# Fitting a helical minibinder to a pectinesterase inhibitor

A protein surface that mixes nonpolar and charged side chains poses a chemical problem: a binder must cover the oily parts without stripping water from charges that it cannot pair. The target here, a pectinesterase inhibitor from Myrtoideae, offered such a surface, built mostly from helices. The binder was a 92-residue minibinder. All structures and binding outcomes below were predicted by computation, and none was measured in the laboratory.

Target sequence: MVKDICSKTQDPVFCMQVLAYDPPTKGAALLRSLALFSLDLAQAGASEARIAIDARINSTGDPQLREAFIECSAAYGAAVSALRDADKLLVSGDYVSLRTRASGVAAQVEQCQTSLKLKQEARQDPIGVKNNDLKRICSIILAISNLLLALN

Starting binder sequence: MADEDEDEENGKFSKKDMRRLKRILRKAKRIKKRAKKSDKKARKKLRRKFYEMMLDLLEELIKLFEENNDEDELLELAQGFIELFRKFMKKQ

The predicted pose of the binder on its target:
């Protein structure tokens, strides 16, 4: 985990040495670990949802529902891209931008949900469940970003 | 007296909070064990329940960090949570 963080810096050997000699407070270190864990969850969830959405595009006969899944595929493409860059923000300590990225991913997920026009329980629709999961994870990342900013 | 109530409410990480978190974690471990012994359909349901419980736990950990961000017991529990979740989800 720490080695992966440091491998993305300009001087990974120096990064590893700083963390080994003068680690952040126990709370800050754990919050950064929880943020990395939450980003891993979000990245995996977004990728799995995109696969599921693409399968629905291929199998859905209803043109309006198919168009909604096409819009969801585009939204999740943007979400996956934003999440890929988000770990760079965490490593560099740019928690303001990390918070903005998490908000943007949540907005993309909401756009997908709106396009599905789900008036009934989203709990029965696998994509609706995945949308809710990713929104929850984005809220967690937002909360961690705020906590890390308060420690500055 | 009001001081005792304020100490318990002023964000000191209590043994009650720790027992609650440990209880949730033990419940999640039991679900993991049940999933291993279940057929494919039942395993999928249990994996979903495990995932939901772990998100609930993560949200609770974050709330407790807002109140007590340097407690060693909270740190140990959070590390155990991450390890359990990764083992269950990666082995799938």
């Amino acid at each position: 985990m720490v080695k992966d963080i440091c491998s993305k810096t300009q001087d990974p050997v120096f990064c590893m040495q700083v963390l080994a000699y003068d680690p952040p407070t126990k709370g800050a270190a754990l919050l950064r670990s929880l943020a990395l864990f939450s980003l891993d969850l979000a990245q995996a969830g977004a990728s799995e949802a995109r696969i599921a959405i693409d399968a629905r595009i291929n199998s859905t006969g209803d043109p309006q529902l198919r168009e909604a899944f096409i819009e969801c595929s585009a939204a999740y493409g943007a979400a996956v891209s934003a999440l890929r860059d988000a770990d760079k923000l965490l490593v560099s300590g740019d928690y303001v931008s990390l918070r903005t990225r998490a908000s943007g991913v949540a907005a993309q997920v909401e756009q997908c949900q709106t396009s599905l026009k789900l008036k009934q329980e989203a709990r029965q629709d696998p994509i609706g469940v995945k949308n809710n999961d990713l929104k929850r994870i984005c809220s967690i990342i937002l909360a961690i970003s705020n906590l890390l900013l308060a420690l500055n | 007296m009001a001081d005792e109530d304020e100490d318990e409410e002023n964000g000191k990480f209590s043994k009650k909070d720790m027992r609650r978190l440990k209880r949730i974690l033990r419940k999640a471990k039991r679900i993991k064990k049940r999933a291993k012994k279940s057929d494919k359909k039942a395993r999928k349901k249990l994996r979903r329940k495990f995932y939901e419980m772990m998100l609930d736990l993560l949200e609770e950990l974050i709330k407790l960090f807002e109140e007590n961000n340097d407690e060693d017991e909270l740190l140990e529990l959070a590390q155990g949570f991450i390890e359990l979740f990764r083992k269950f989800m990666k082995k799938q």

At the start, the binder's helix 3 ran from the target's Asp133 and Arg136 to a nonpolar stretch around Ile140, Ile144 and Leu147. Helix 4 lay over the target's Leu30, Leu34 and Phe37 and reached Asp40. Each trial made one swap in the template, meaning the best design so far, and a swap was carried forward only if it improved the prediction.

## Helix 3 at Arg136, and the ends of helix 4

The first trial changed the binder's leucine 55 to tryptophan. This helix 3 leucine had rested against the target's Arg136. With the swap, the modelled complex seemed far more loosely bound.

The tryptophan still met Arg136 and also reached the target's Ile137, while the binder's Leu58 picked up the target's Leu34. These added contacts do not explain the setback. One possibility is that the large, rigid indole ring fitted poorly between closely spaced helices, beside the salt bridges that the binder's Asp56 and Glu59 made to Arg136.

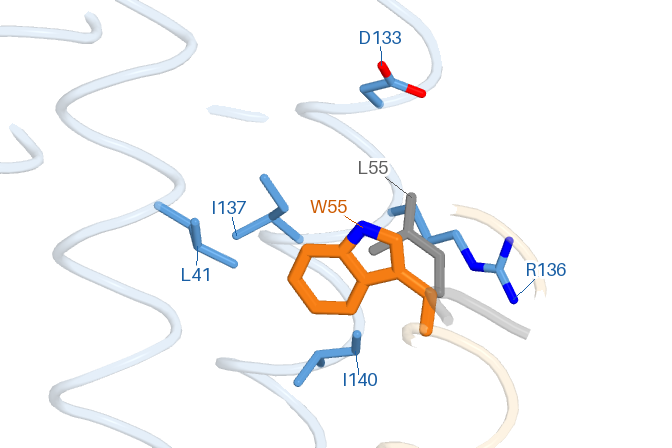
Leucine 55 to tryptophan near the target's Asp133, Arg136 and Ile137, with the old side chain in gray, the new one in orange and the target's residues in blue. Here and below, any dashes link polar atoms that lie close in one sampled model; the discussion ignores those that don't recur across predictions.

The second trial changed arginine 86 to lysine, late in the binder's helix 4. The arginine had lain against the target's Phe37 and formed a salt bridge with its Asp40. Predicted affinity after the swap was essentially unchanged, and the template kept its arginine.

The lysine retained the Phe37 contact but, although also positively charged, made no salt bridge. That ion pair had probably contributed little, as is common where water competes for both charges.

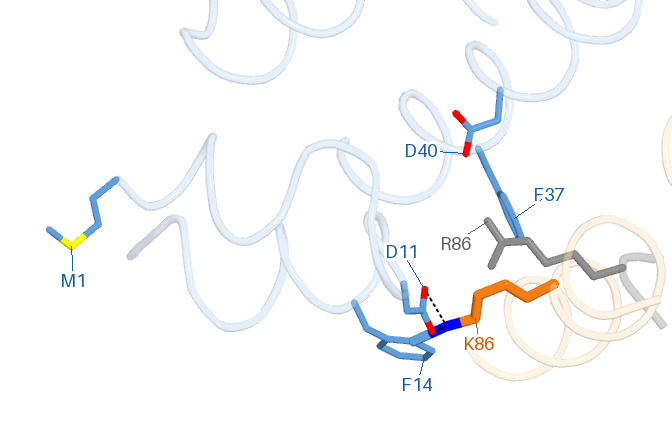
Arginine 86 to lysine, with the target's Phe37 and Asp40.

The third trial changed the same arginine 86 to glutamine, putting a neutral amide in place of the partner of the target's Phe37 and Asp40. This variant was predicted to bind the target better, and it became the template.

The glutamine hydrogen-bonded to the backbone of the target's Ile5 and nestled against Ile5, Lys8 and Thr9. Elsewhere, the binder's Met54 gained the target's Phe37 and Leu41, and its Leu58 gained Phe37, although its Phe85 lost Leu41. A shorter, uncharged side chain may have let the helices settle together more comfortably than either arginine or lysine had allowed.

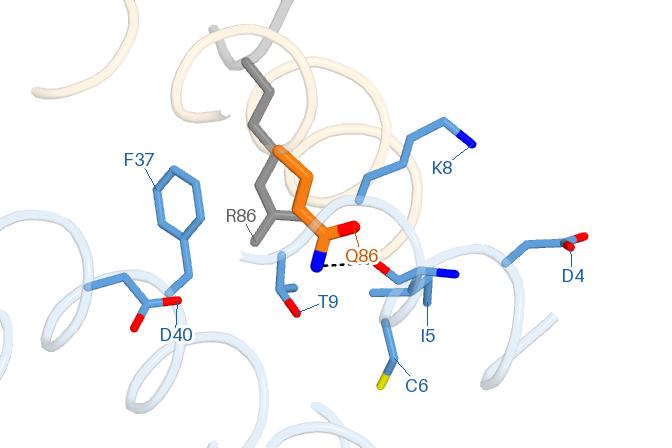
Arginine 86 to glutamine, with the target's Ile5, Lys8, Thr9, Phe37 and Asp40.

The fourth trial changed leucine 75 to alanine, near the beginning of the binder's helix 4, where the leucine had covered the target's Lys26 and Leu30. The computed verdict was an impaired binder.

Alanine only grazed Leu30. The binder's Phe85 regained the target's Leu41, but its Met54 lost that residue, its Phe65 lost Leu34, and its Gln86 lost the hydrogen bond to Ile5. A methyl group was probably too small to cover the nonpolar surface and support this end of the helix.

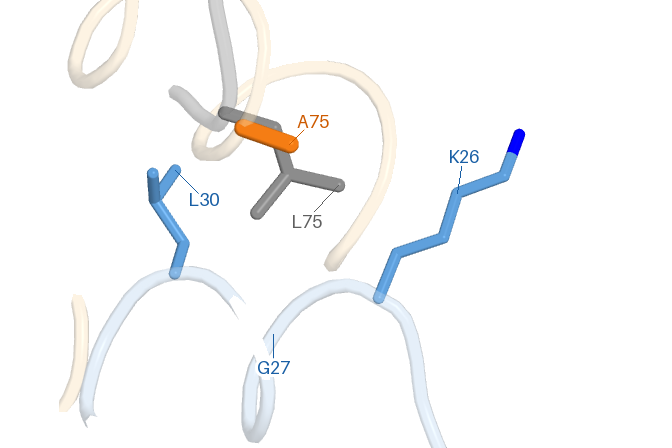
Leucine 75 to alanine, with the target's Lys26, Gly27 and Leu30.

## Over the target's nonpolar surface

The fifth trial changed isoleucine 62 to phenylalanine in the binder's helix 3. The isoleucine had touched the target's Ile144. With this swap, the predicted complex seemed more tightly bound, and Phe62 joined Gln86 in the template.

The ring spanned the target's Leu34, Ala143, Ile144 and Leu147, and the binder shifted on the target. Farther along helix 3, the binder's Arg47 formed a salt bridge with the target's Glu48, and its Tyr51 hydrogen-bonded to the backbone of Leu41. There were apparent costs too: the binder's Arg48 approached the target's similarly charged Lys130, and its Met54, Phe65 and Glu66 lost their respective contacts with Leu41, Leu34 and Leu147. The ring probably filled a nonpolar hollow that isoleucine could not, though the new placement may share the credit.

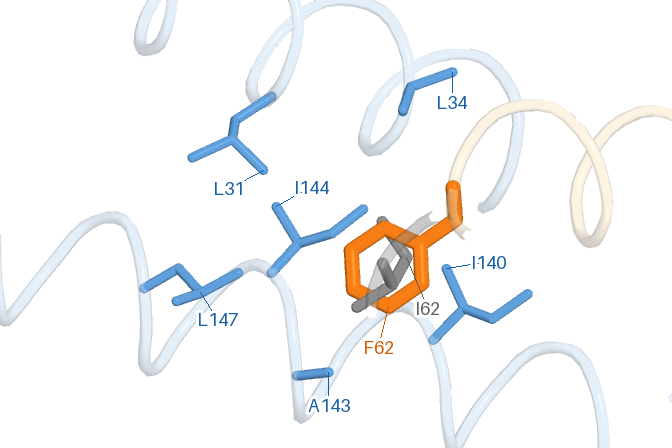
Isoleucine 62 to phenylalanine, with the target's Leu34, Ala143, Ile144 and Leu147.

The sixth trial changed phenylalanine 85 to tyrosine. In the template, this helix 4 ring of the binder sat against the target's Phe37, Asp40, Leu41 and Ala44. Predicted affinity after the swap was reduced.

The tyrosine gained a hydrogen bond to the backbone of Asp40 but lost Ala44. The binder's Lys90 also lost its contact with Asp40 and its hydrogen bond to the target's Gln43. The added hydroxyl seemed to disturb a close fit by more than its own hydrogen bond could repay.

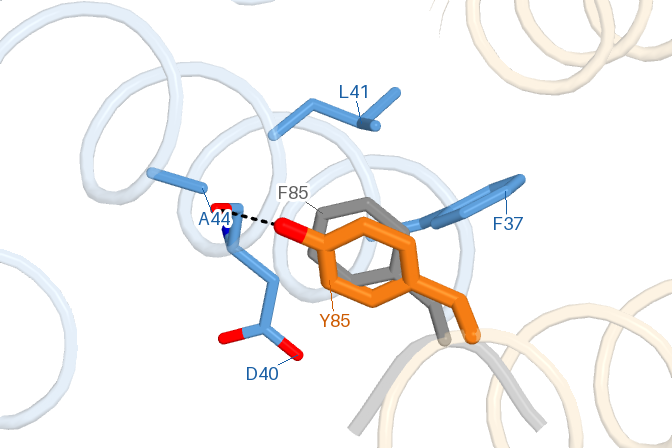
Phenylalanine 85 to tyrosine, with the target's Phe37, Asp40, Leu41 and Ala44.

The seventh trial changed phenylalanine 65 to tyrosine, toward the end of the binder's helix 3. The phenylalanine had leaned on the target's Gly27, Leu30 and Leu31. The variant was predicted to bind about as well as the template and was not carried forward.

Tyrosine touched the same residues. The hydroxyl that had been costly at position 85 presumably found room here, perhaps facing water.

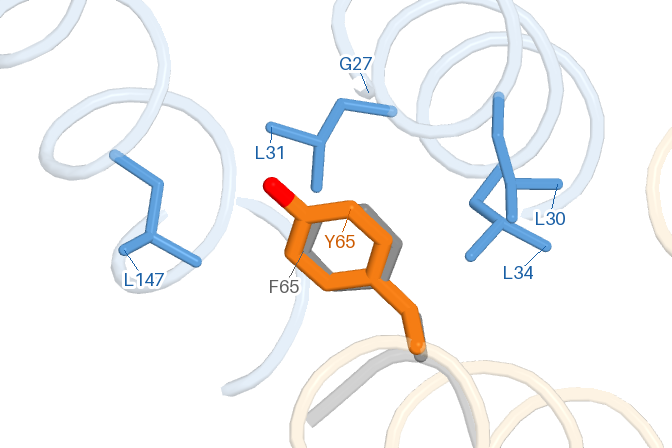
Phenylalanine 65 to tyrosine, with the target's Gly27, Leu30 and Leu31.

The eighth trial changed phenylalanine 65 to glutamine, removing the ring that had faced the target's Gly27, Leu30 and Leu31. The computed verdict was an equivalent binder, so phenylalanine stayed.

Glutamine kept Leu30 and Leu31 and exchanged Gly27 for Leu34. The binder's Leu58 and Phe62 both let go of Leu34, while Phe62 gained the target's Ile140. Taken with the tyrosine result, this suggested that position 65 needed no aromatic ring, and that a polar chain could cover the same leucines adequately.

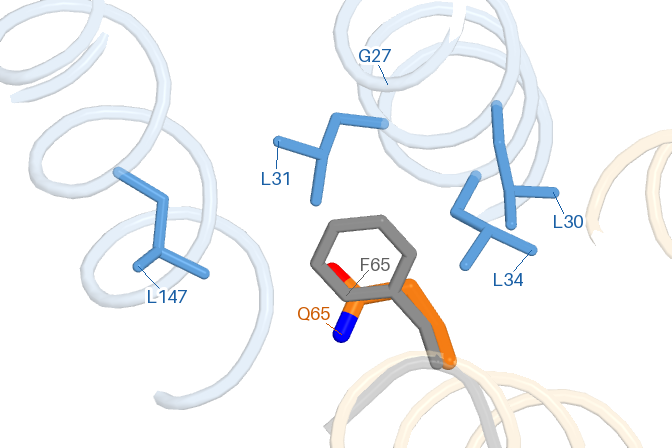
Phenylalanine 65 to glutamine, with the target's Gly27, Leu30, Leu31 and Leu34.

## Along helix 4

The ninth trial changed the binder's lysine 87 to tyrosine. The lysine had touched Gln10, in a loop of the target. With the swap, the modelled complex seemed just as tightly bound, and the template was left alone.

Tyrosine made only a glancing contact with Gln10. This position probably lay too near the edge for either a charge or a ring to matter much.

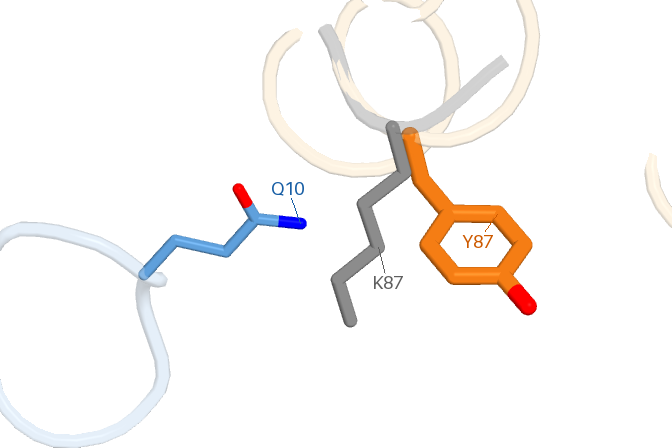
Lysine 87 to tyrosine, with the target's Gln10.

The tenth trial changed leucine 75 to lysine. In the current template, this binder leucine sat among the target's Ile5, Leu19, Ala29 and Leu30. Predicted affinity after the swap was reduced.

Lysine reached only Ala29 and Leu30. The binder's nearby Asp72 and Glu76 lost the target's Met1 and Ile5, respectively, and its Phe62 lost Leu34. Alanine had lacked bulk, whereas lysine had length but was unbranched and charged. Both results pointed to a pocket suited to a substantial nonpolar side chain.

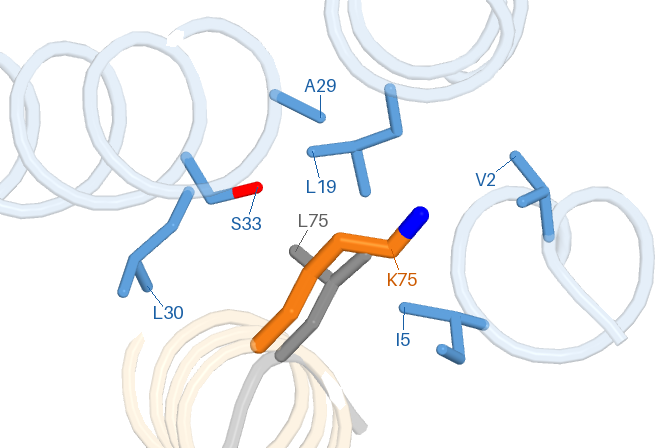
Leucine 75 to lysine, with the target's Ile5, Leu19, Ala29 and Leu30.

The eleventh trial changed isoleucine 82 to leucine, midway along the binder's helix 4. The isoleucine had fitted against the target's Ser33, Leu36 and Phe37. This variant was predicted to bind the target worse.

Leucine kept Leu36 and Phe37 but traded Ser33 for Asp40. The two side chains are isomers, so shape was the likely cause. Moving the branch farther from the backbone may have left a gap beside Ser33 while pressing nonpolar atoms against a carboxylate.

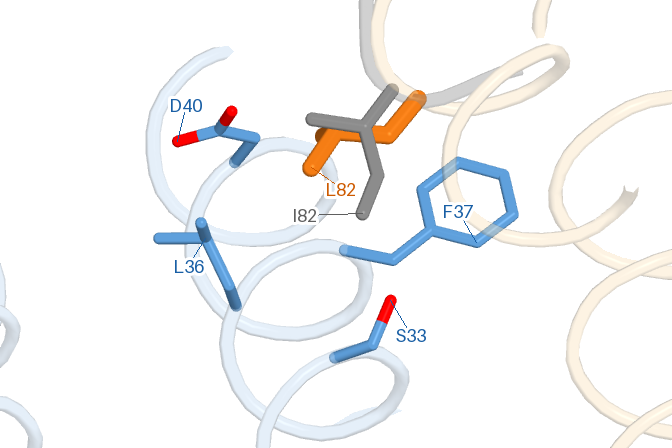
Isoleucine 82 to leucine, with the target's Ser33, Leu36, Phe37 and Asp40.

## The face of helix 3 and the rim of the interface

The twelfth trial changed the binder's phenylalanine 62 to valine. The ring had bridged the target's Leu34, Ala143, Ile144 and Leu147. The computed verdict was an impaired binder.

Valine touched only Ala143 and Ile144, and the binder shifted again. The contacts that its Met54, Phe65 and Glu66 had lost in the fifth trial returned, while the Arg47 salt bridge, the Tyr51 hydrogen bond and the close approach of Arg48 to the target's Lys130 disappeared. Valine thus behaved much like isoleucine, supporting the inference that the larger ring both filled the hollow and set the position of helix 3.

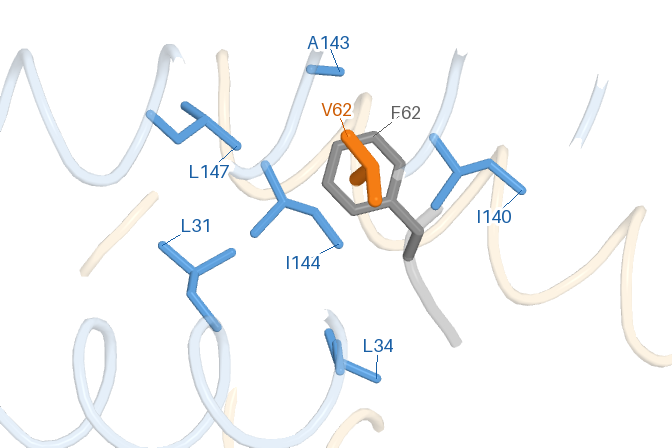
Phenylalanine 62 to valine, with the target's Leu34, Ala143, Ile144 and Leu147.

The thirteenth trial changed tyrosine 51 to glutamate in the binder's helix 3. The tyrosine had lain against the target's Leu41, Gly45 and Asp133 and hydrogen-bonded to the backbone of Leu41. With the swap, the predicted complex seemed far more loosely bound.

Glutamate lost those contacts. It formed a salt bridge with the target's Lys130 but also came close to the negatively charged Glu48. The binder's Leu58 and Phe62 lost the target's Leu34, and its Leu75 lost Leu19, though its Asp72 gained Lys26. A new ion pair apparently could not offset the repulsion and the loss of a well-seated ring.

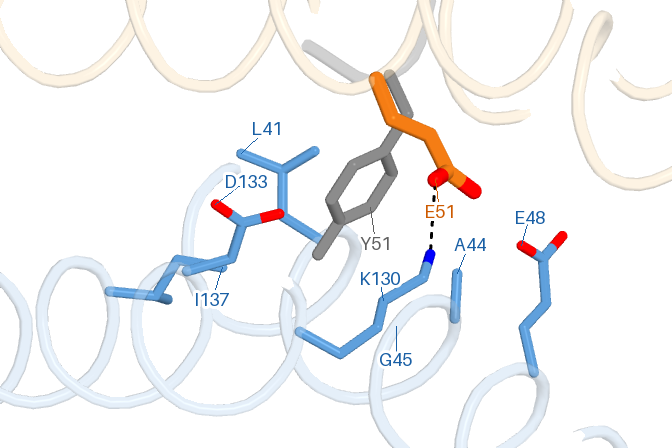
Tyrosine 51 to glutamate, with the target's Leu41, Gly45, Glu48, Lys130 and Asp133.

The fourteenth trial changed glutamate 71 to threonine, in the loop joining the binder's helices 3 and 4. The glutamate had only brushed the target's Lys26. Predicted affinity after the swap was about the same, and the template kept its glutamate.

Threonine made no lasting contact with the target. The opposite charges had been near each other, but their fleeting encounter seemed to add little.

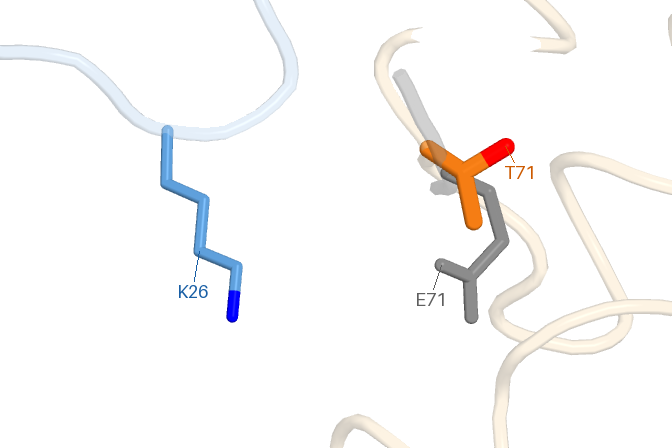
Glutamate 71 to threonine, with the target's Lys26.

The fifteenth trial changed glutamate 83 to serine in the binder's helix 4. The glutamate had touched the target's Thr9 and Gln10 and hydrogen-bonded to the backbone of Gln10. The variant was predicted to bind about as well and was not adopted.

Serine had no persistent partner on the target. As with position 87, contacts to this target loop appeared dispensable, perhaps because water could readily replace them.

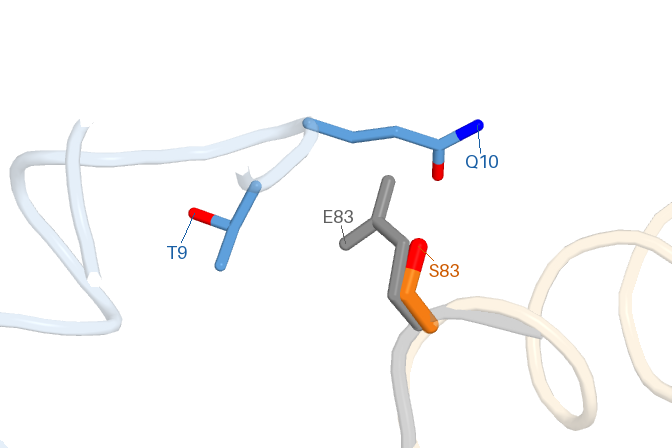
Glutamate 83 to serine, with the target's Thr9 and Gln10.

## What this target wants

The best design overall carried two swaps, arginine 86 to glutamine and isoleucine 62 to phenylalanine. It was predicted to bind far better than the starting binder, and its interface was modelled with confidence.

Final binder sequence: MADEDEDEENGKFSKKDMRRLKRILRKAKRIKKRAKKSDKKARKKLRRKFYEMMLDLLEELFKLFEENNDEDELLELAQGFIELFQKFMKKQ

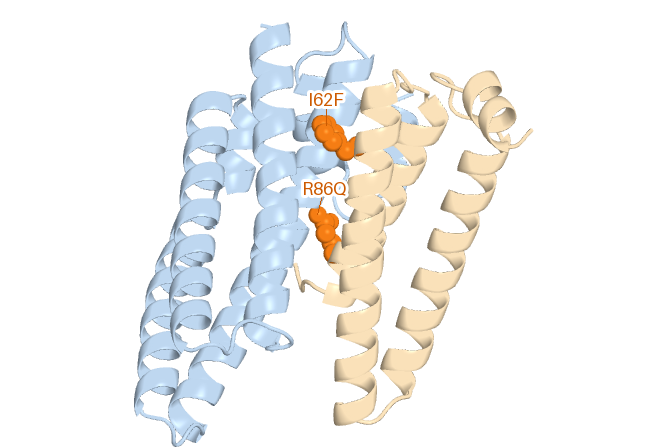
The whole final complex, with the target in pale blue, the binder in pale orange and the side chains that differ from the start as orange spheres.

On the binder's helix 3, the predictions favored a large nonpolar ring at position 62, reaching from the target's Leu34 to Leu147. They also favored tyrosine over glutamate at 51, beside the target's Leu41, and leucine over tryptophan at 55, beside Arg136. The salt bridges from the binder's Asp56 and Glu59 to Arg136 were present at both start and finish, but their worth was never tested.

On helix 4, the predictions favored leucine at 75 for the pocket around the target's Leu19 and Leu30, isoleucine at 82 against Ser33 and Leu36, and phenylalanine at 85 against Phe37 and Leu41. At 86 they preferred neutral glutamine to a positive charge. In the final model that glutamine hydrogen-bonded to the target's Asp40 instead of Ile5, so its advantage could not be tied to one particular bond. Binder positions 65, 71, 83 and 87 tolerated the swaps tried.

The predictions argued against a smaller side chain at 62 or 75, a charge at 75, an acid at 51, much more bulk at 55, altered branching at 82 and a hydroxyl at 85. Across the site, they favored a close fit to the target's nonpolar surface over a hydrogen bond or salt bridge gained at the expense of that fit.